# Side-chain swaps in a minibinder against a Yqey-like protein

The target is a Yqey-like protein from Actinomycetes.

Target sequence: MRESLRDDLRVALRSRDRVAITALRSALAAIDNAEAIPLDGPVAGSEHVAGAAVGLGSAEAERRLLTEEDLRSILEQEIRERRVAAAEYERHGRDDRAQRLRAEADILSQHLSPPR

Starting binder sequence: SKEERDRITSATLEAFFEALDAIDDKISALLKEGGEEADILIDEYWDLRTAVVRGQLNFAREVSQ

Here is the predicted structure of the unmutated complex.
């Protein structure tokens, strides 16, 4: 999933597809944000974990690895938020702006289905 | 009042798109200029744009509830 988002972002940048660039950059940023889970306490020291020094008792709460299920959940949230926002813009008479947000959601929805 | 909340909500929703349009104008001007320095600034403006979109989506979710 992440690779397909990056590939489509490259295509969107070349074609200057503003709607696609916005949707894809936002989704990738949400994924990056989810990976930046704060490590517990003062033992976390660097921009990278120095090896497998993880004998931190039995507390394994902070995992920065995202499964494909996690990525799907993040993408579904991004889609849902855009559809909610579009409805708010329609309620305030801004159908053109709602349409832009729905187009973004539609682009992200293509990444929820296996490509083939 | 409900009227005041709707007016503030509508103005806030408008402000988000106005900010996005202003950023897009900056990106368009930089694309016309071209060059390596312009490409760096374009990337920074896209990051800013992404943050504005996040604020827009969060606000819309909160007021829809």
């Amino acid at each position: 999933m992440r690779e397909s988002l990056r590939d489509d972002l490259r295509v969107a940048l070349r074609s200057r597809d503003r709607v696609a660039i916005t949707a894809l950059r936002s989704a990738l940023a949400a994924i990056d944000n989810a990976e930046a889970i704060p490590l517990d306490g003062p033992v976390a020291g660097s921009e990278h974990v120095a090896g497998a020094a993880v004998g931190l008792g039995s507390a394994e709460a902070e995992r920065r690895l995202l499964t494909e299920e996690d990525l799907r959940s993040i993408l579904e949230q991004e889609i849902r938020e855009r559809r909610v926002a579009a409805a708010e813009y329609e309620r305030h008479g801004r159908d053109d702006r709602a349409q832009r947000l729905r187009a973004e959601a539609d682009i992200l929805s293509q990444h929820l289905s296996p490509p083939r | 009042s409900k009227e005041e909340r709707d007016r503030i909500t509508s103005a806030t929703l408008e402000a988000f798109f106005e900010a996005l349009d202003a950023i897009d104008d900056k990106i368009s001007a930089l694309l016309k200029e071209g060059g390596e320095e312009a490409d760096i600034l374009i990337d920074e403006y896209w990051d800013l744009r992404t943050a504005v979109v996040r604020g827009q989506l969060n606000f819309a979710r909160e007021v829809s509830q």

Every structure and effect reported here comes from computational prediction, and none is measured.

## Contacts along the two binder helices

The first trial pairs Glu14Phe with Asp47Gly. Binder Glu14 forms salt bridges with target Arg94 and Arg97, and Asp47 forms one with target Arg25. Compared with the parent sequence, meaning the best design so far, the pair is predicted to reduce affinity and is dropped. Phe14 lies against Arg94, Gly47 has no stable contact, and binder Asp43 also loses its bridge to Arg25. Lost charge pairing is a likely cause.

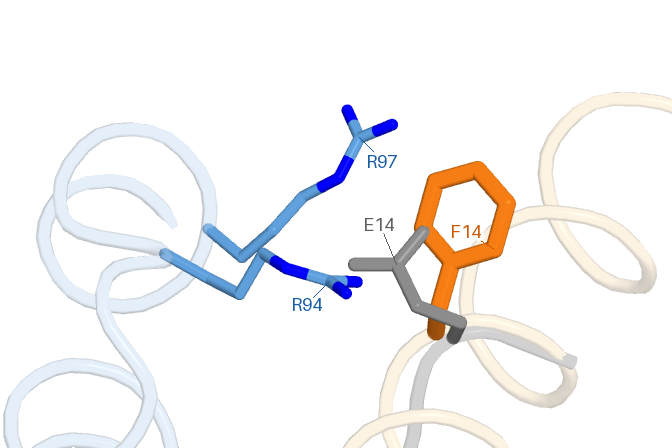
Glu14Phe beside target Arg94 and Arg97, with the old side chain gray, the new one orange and target residues blue. The close-ups each come from a single predicted structure, whose polar contacts are dashed; some don't hold up in repeat predictions, and the text doesn't count them.

Ala60Ser alters a second-helix residue that rests on target Ala85. Its predicted effect on binding is neutral, and Ala60 stays. Serine touches both Ala85 and target Glu88, suggesting room for a small hydroxyl group.

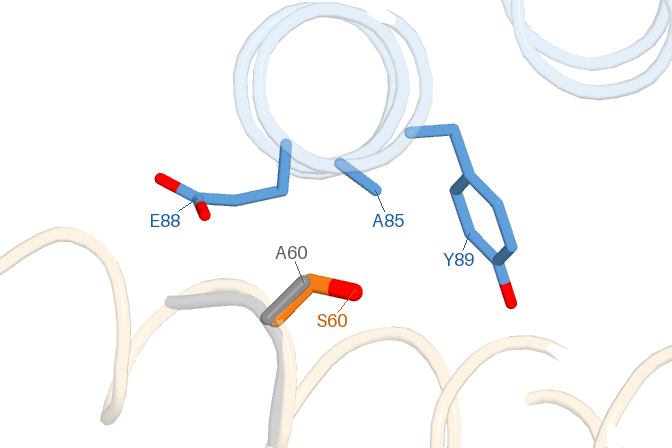
Ala60Ser with target Ala85, Glu88 and Tyr89.

Leu13Thr and Arg49Trp come next. Binder Leu13 nestles against target Glu88, Tyr89 and His92, while Arg49 hydrogen-bonds to target Thr22. With these swaps, the modelled complex seems far more loosely bound, and neither is kept. The binder cannot be placed reliably, so there are no new contacts to explain the loss.

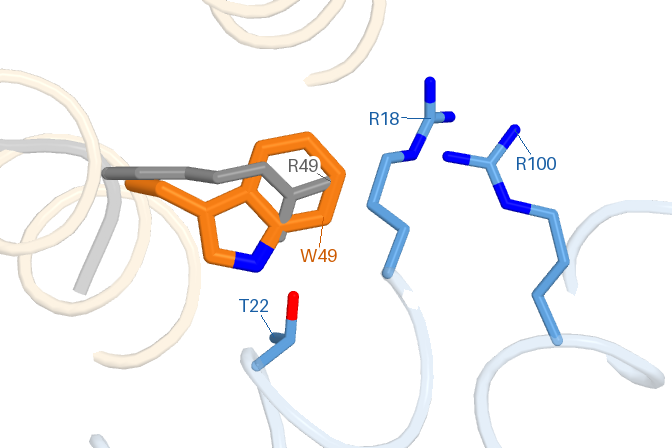
Arg49Trp, overlaid on the earlier design's pose, with target Arg18, Thr22 and Arg100.

The next trial evaluates Leu31Arg, at a position with no stable target contact, and Asp43Glu, at one bridged to target Arg25. The result is a tighter predicted binder, which becomes the parent sequence. Glu43 keeps the bridge, and Arg31 sits near the like-charged target Arg16. Binder Val53 replaces Trp46 in packing against target Thr22, while binder Asp21 loses its bridge to target Arg100. These mixed changes do not clearly explain the gain.

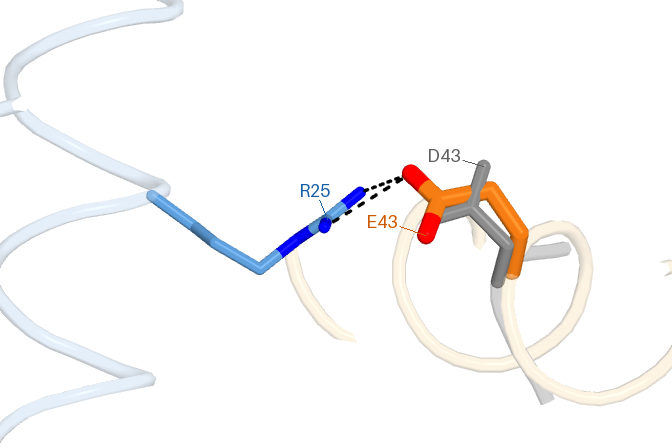
Asp43Glu with target Arg25.

## The target surface around Tyr89 and His92

Phe17Asp replaces a ring lying against target Tyr89, Arg97, Arg100 and Leu101, and Val63Arg changes a contact with target Glu88. Once both are in place, the binder is expected to bind more loosely, so they are set aside. Asp17 bridges to target Arg94 and Arg97 and hydrogen-bonds to Tyr89, but binder Glu14 loses Arg97. Arg63 only grazes Glu88, and binder Leu57 and Ser64 lose packing. Competition between the two acids, or a loosened second helix, could be responsible.

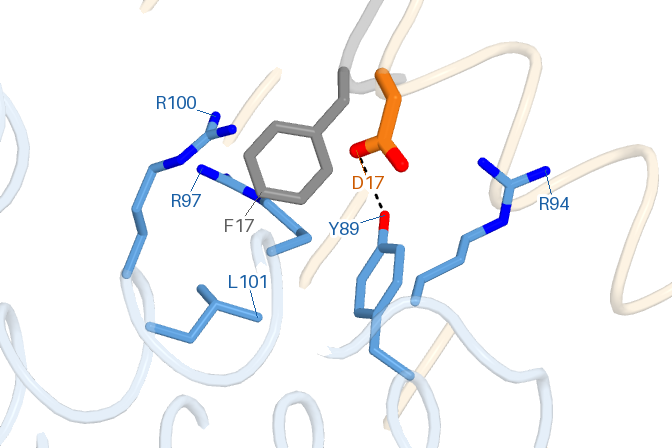
Phe17Asp with target Tyr89, Arg94, Arg97, Arg100 and Leu101.

Ser10His and Asp21Gln change a serine touching target His92 and an aspartate just reaching target Arg100. What they produce is essentially unaltered predicted binding, and the parent sequence stands. His10 hydrogen-bonds to His92, and binder Gln56 to target Arg97. Losses may offset these gains, since binder Glu14 parts from Arg97 and binder Phe17 from target Tyr89 and Leu101.

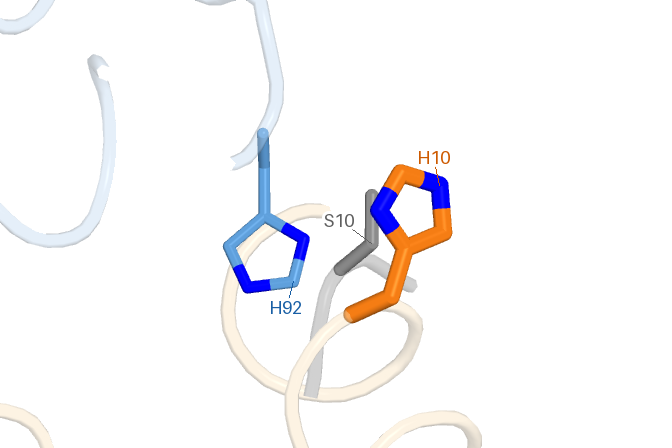
Ser10His with target His92.

Asp6Gln and Thr9Asn both replace residues resting on target His92. Together they are predicted to preserve affinity, and are not carried forward. Both new side chains merely brush His92, which suggests that close packing from these two positions contributes little.

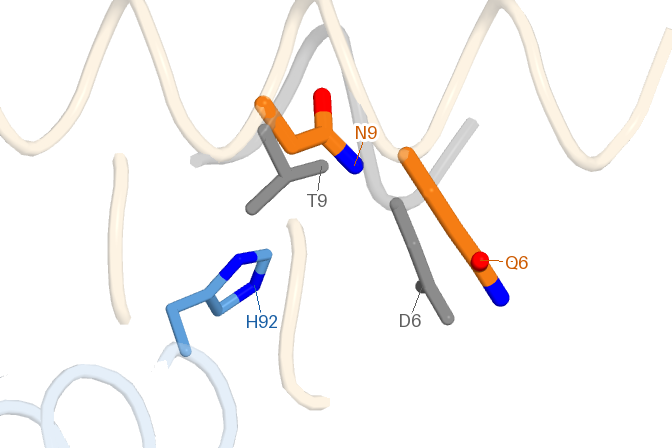
Asp6Gln and Thr9Asn with target His92.

Ala60Phe puts an aromatic ring where alanine meets target Ala85. The computed call is strongly unfavorable, and alanine remains. Phe60 contacts target Ala85 and Glu88, but binder Leu13 and Val63 lose Glu88, and binder Arg54 loses its bridge to target Glu81. Because serine is tolerated here, bulk is the likely problem: the ring may wedge the neighboring contacts apart.

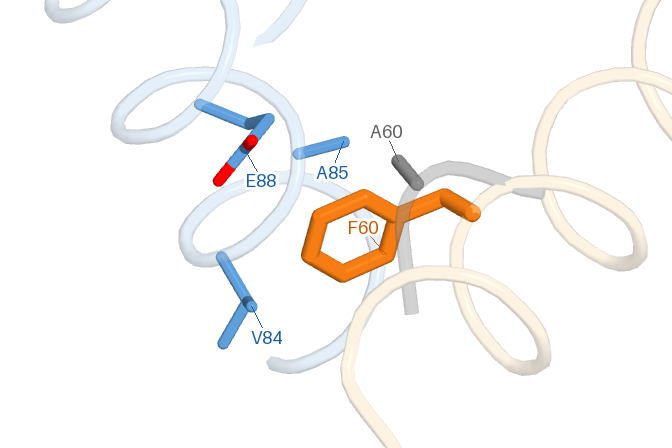
Ala60Phe with target Val84, Ala85 and Glu88.

## Target Arg25, Arg94 and Arg97

Asp47Val removes an acid paired with target Arg25. The modelled complex seems just as tightly bound, and Asp47 stays. Valine finds no lasting partner, and binder Ser64 slips off target Glu88. The bridge appears dispensable, perhaps because binder Glu43 also pairs with Arg25.

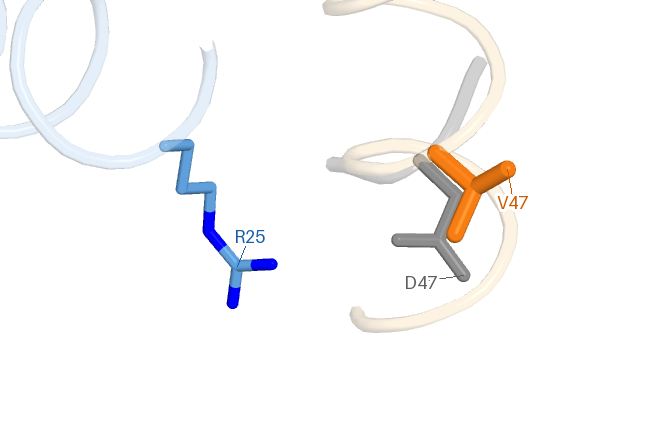
Asp47Val with target Arg25.

Glu14Leu and Phe16His are evaluated together. Binder Glu14 bridges to target Arg94 and Arg97, whereas Phe16 scarcely reaches target Tyr89. The variant is a looser predicted binder than the parent sequence and is discarded. Leu14 only skims the arginines, and His16 remains peripheral. Both trials with a hydrophobic residue at position 14 fare worse, suggesting a need for polarity, although neither isolates that swap.

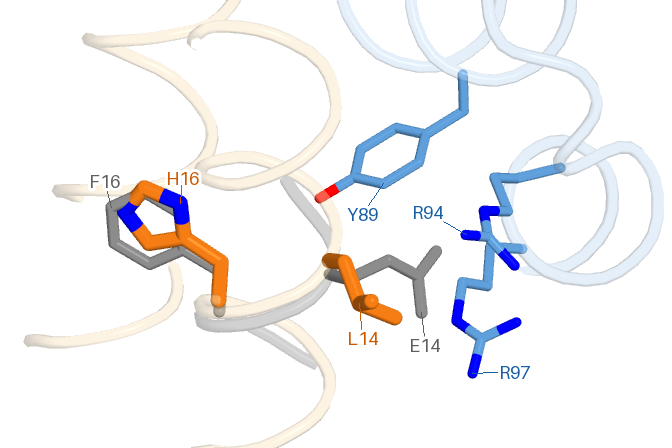
Glu14Leu and Phe16His with target Tyr89, Arg94 and Arg97.

Phe17Ala removes the ring that contacts target Tyr89, Arg97, Arg100 and Leu101, while Glu33Leu changes a position without a stable target partner. Once these swaps are made, the binder is predicted to bind more tightly, and both enter the parent sequence. Ala17 sits against Arg97 with a backbone hydrogen bond, and that arginine now pairs with binder Asp21 instead of Glu14. Leu33 stays off the interface. The smaller residue may let Arg97 settle against the helix, but a contribution from Leu33 cannot be excluded.

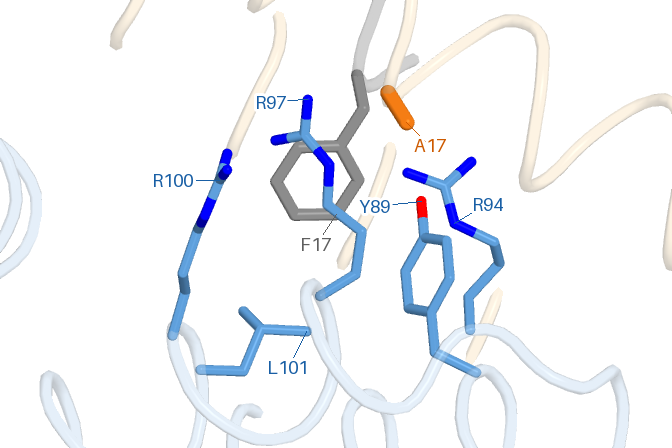
Phe17Ala with target Tyr89, Arg94, Arg97, Arg100 and Leu101.

Asp47Gln substitutes a neutral amide for the acid bridged to target Arg25. It leaves predicted binding about the same and is not retained. Gln47 makes only marginal contact with Arg25, again implying that this bridge is optional.

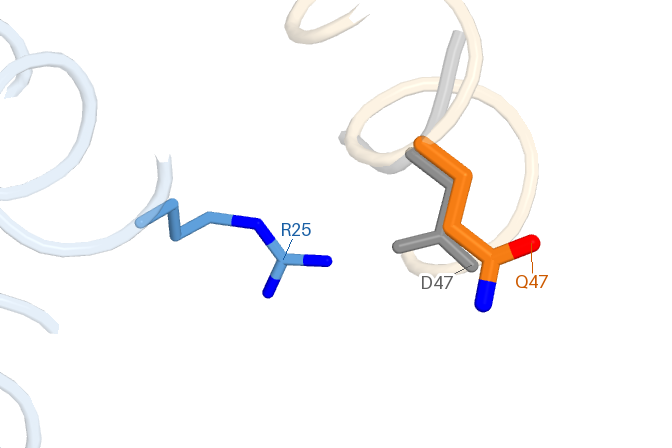
Asp47Gln with target Arg25.

## The ends and middle of the interface

Asp6Pro and Arg31Pro sit toward opposite ends of the first helix. Binder Asp6 bridges to target Arg91 and touches His92, and Arg31 lies against target Arg16. With the two prolines, the computed complex seems more loosely bound, and the parent sequence is unchanged. Pro6 hardly reaches His92, and Pro31 has no stable contact. Proline lacks a backbone amide hydrogen, so a disturbed helix may add to the cost of the lost contacts.

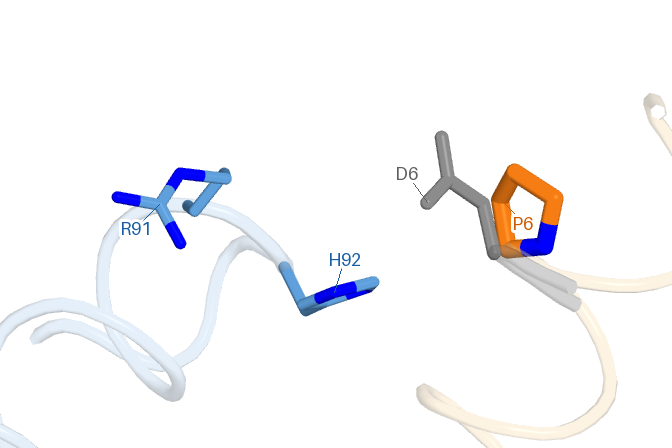
Asp6Pro with target Arg91 and His92.

Arg54Lys changes a residue bridged to target Glu78 and Glu81. The resulting binder is predicted to be as tight as the parent sequence, which keeps its arginine. Lysine pairs with Glu81 alone, so one bridge appears sufficient here.

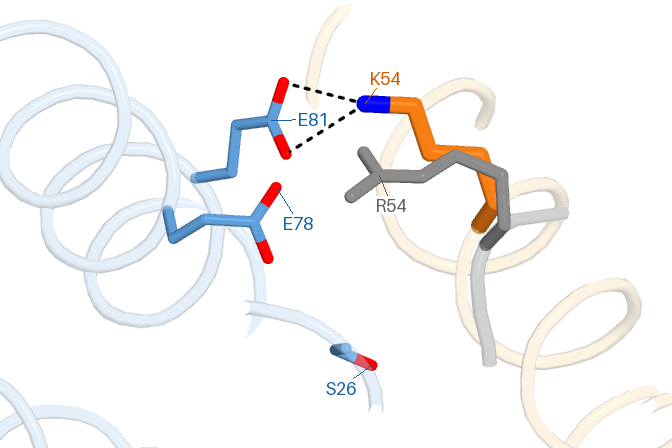
Arg54Lys with target Ser26, Glu78 and Glu81.

Leu13Tyr enlarges the residue seated against target Glu88, Tyr89 and His92, and Arg49Leu replaces a hydrogen-bond donor to target Thr22. With both introduced, the binder is expected to bind far more loosely, and the variant is dropped. Tyr13 keeps Glu88 and Tyr89 but trades His92 for target Ala85, while Leu49 only grazes Thr22. Binder Asp6 and Thr9 lose His92, and binder Arg54 loses target Glu81, although a few contacts form elsewhere. As in the earlier trial at these positions, poor fit at 13, the loss of Arg49, or both may be responsible.

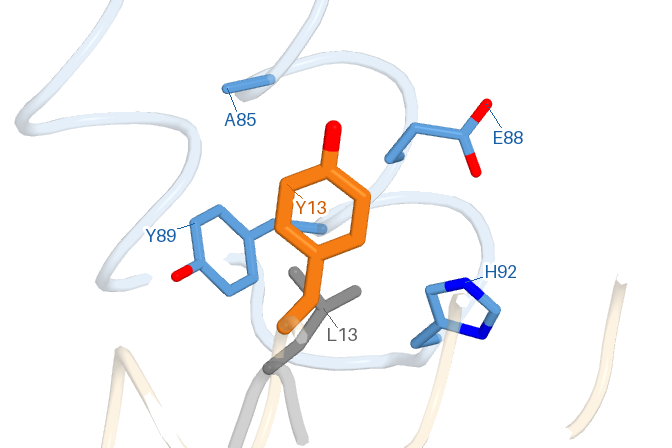
Leu13Tyr with target Ala85, Glu88, Tyr89 and His92.

## The Arg25 patch and the binder's outer positions

Thr50Asp changes a residue in faint contact with target Arg25, Ser26 and Ala29. The predicted effect on binding is favorable, and the swap joins the parent sequence. Asp50 packs against Arg25 and forms a salt bridge with it. A well-placed negative charge probably accounts for the gain, and the contrast with position 47 suggests that acids near one arginine are not equally useful.

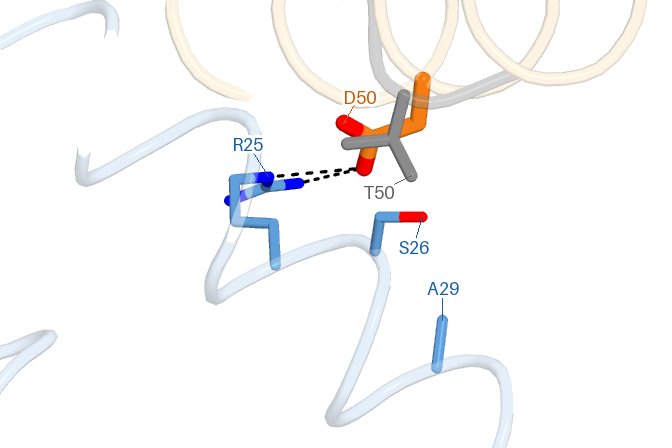
Thr50Asp with target Arg25, Ser26 and Ala29.

Glu14Gln neutralizes an acid bridged to target Arg94, and Trp46Met replaces a ring resting on target Ile21 and Arg25. What the pair produces is unaltered computed binding, so neither is taken up. Gln14 hydrogen-bonds to Arg94 and Met46 keeps Arg25, while binder Asp24 and Ser28 lose hydrogen bonds to target Arg18. A polar partner for Arg94 may be enough, even without a charge.

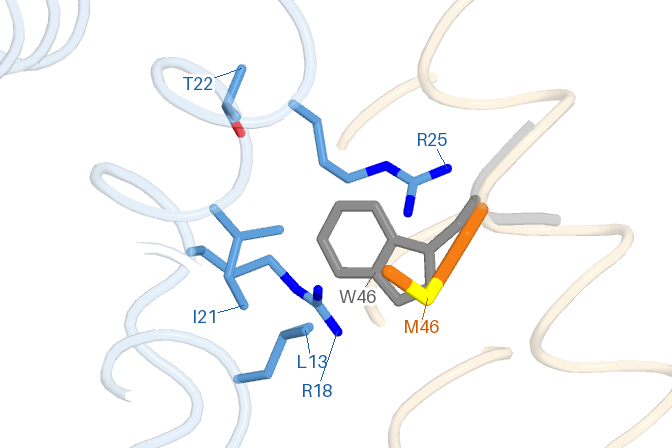
Trp46Met with the target's Leu13, Arg18, Ile21, Thr22 and Arg25.

Leu33Lys and Tyr45Leu alter two residues with no lasting target contact. They are predicted to preserve affinity, and the parent sequence stands. Neither new residue engages the target. Binder Glu43 loses its bridge to target Arg25, a loss that neighboring acids may cushion.

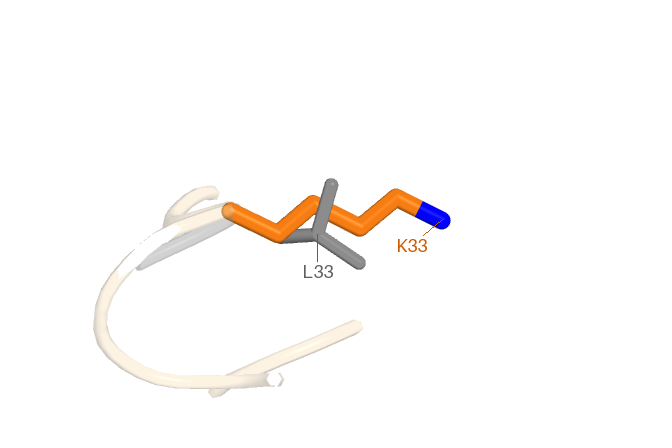
Leu33Lys, with no target residue near enough to be drawn.

## What the target asks of a binder

The best design carries Phe17Ala, Leu31Arg, Glu33Leu, Asp43Glu and Thr50Asp. It is predicted to bind far better than the starting design, and its interface is modelled with confidence.

Final binder sequence: SKEERDRITSATLEAFAEALDAIDDKISALRKLGGEEADILIEEYWDLRDAVVRGQLNFAREVSQ

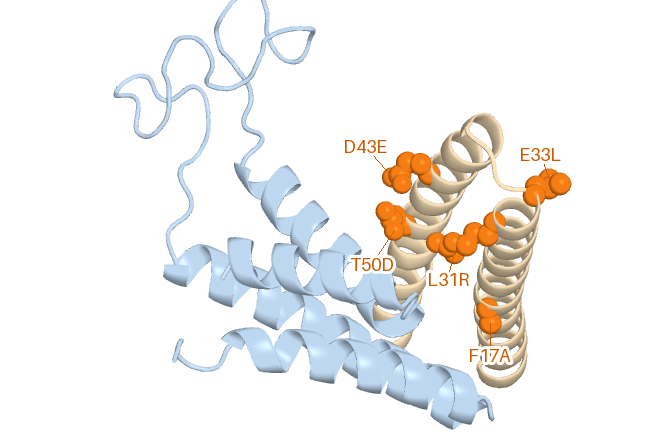
The final complex, with the target pale blue, the binder pale orange and side chains that differ from the start as orange spheres.

The predictions favor acidic and polar side chains opposite the target's arginines. Binder Asp50, facing target Arg25, is the only gain traced to a single swap. Glu43 shares that arginine, while Asp47 is replaceable. Binder position 14 appears to need a polar partner for target Arg94, either glutamate or glutamine. Alanine at binder position 17, with Asp21 nearby, seems to suit target Arg97, though the evidence comes from a paired swap.

Around target Ala85, Glu88, Tyr89 and His92, the predictions favor a close fit, with a small residue at binder position 60 and leucine at 13. They also support keeping binder Arg49 opposite target Thr22, although its role is never separated from that of Leu13. Either arginine or lysine serves at binder position 54, opposite target Glu81.

The changes to avoid, on these predictions, are bulk at position 60 and joint replacement of Leu13 and Arg49, followed by hydrophobic residues at 14, Phe17Asp combined with Val63Arg, and the pair of prolines in the first helix.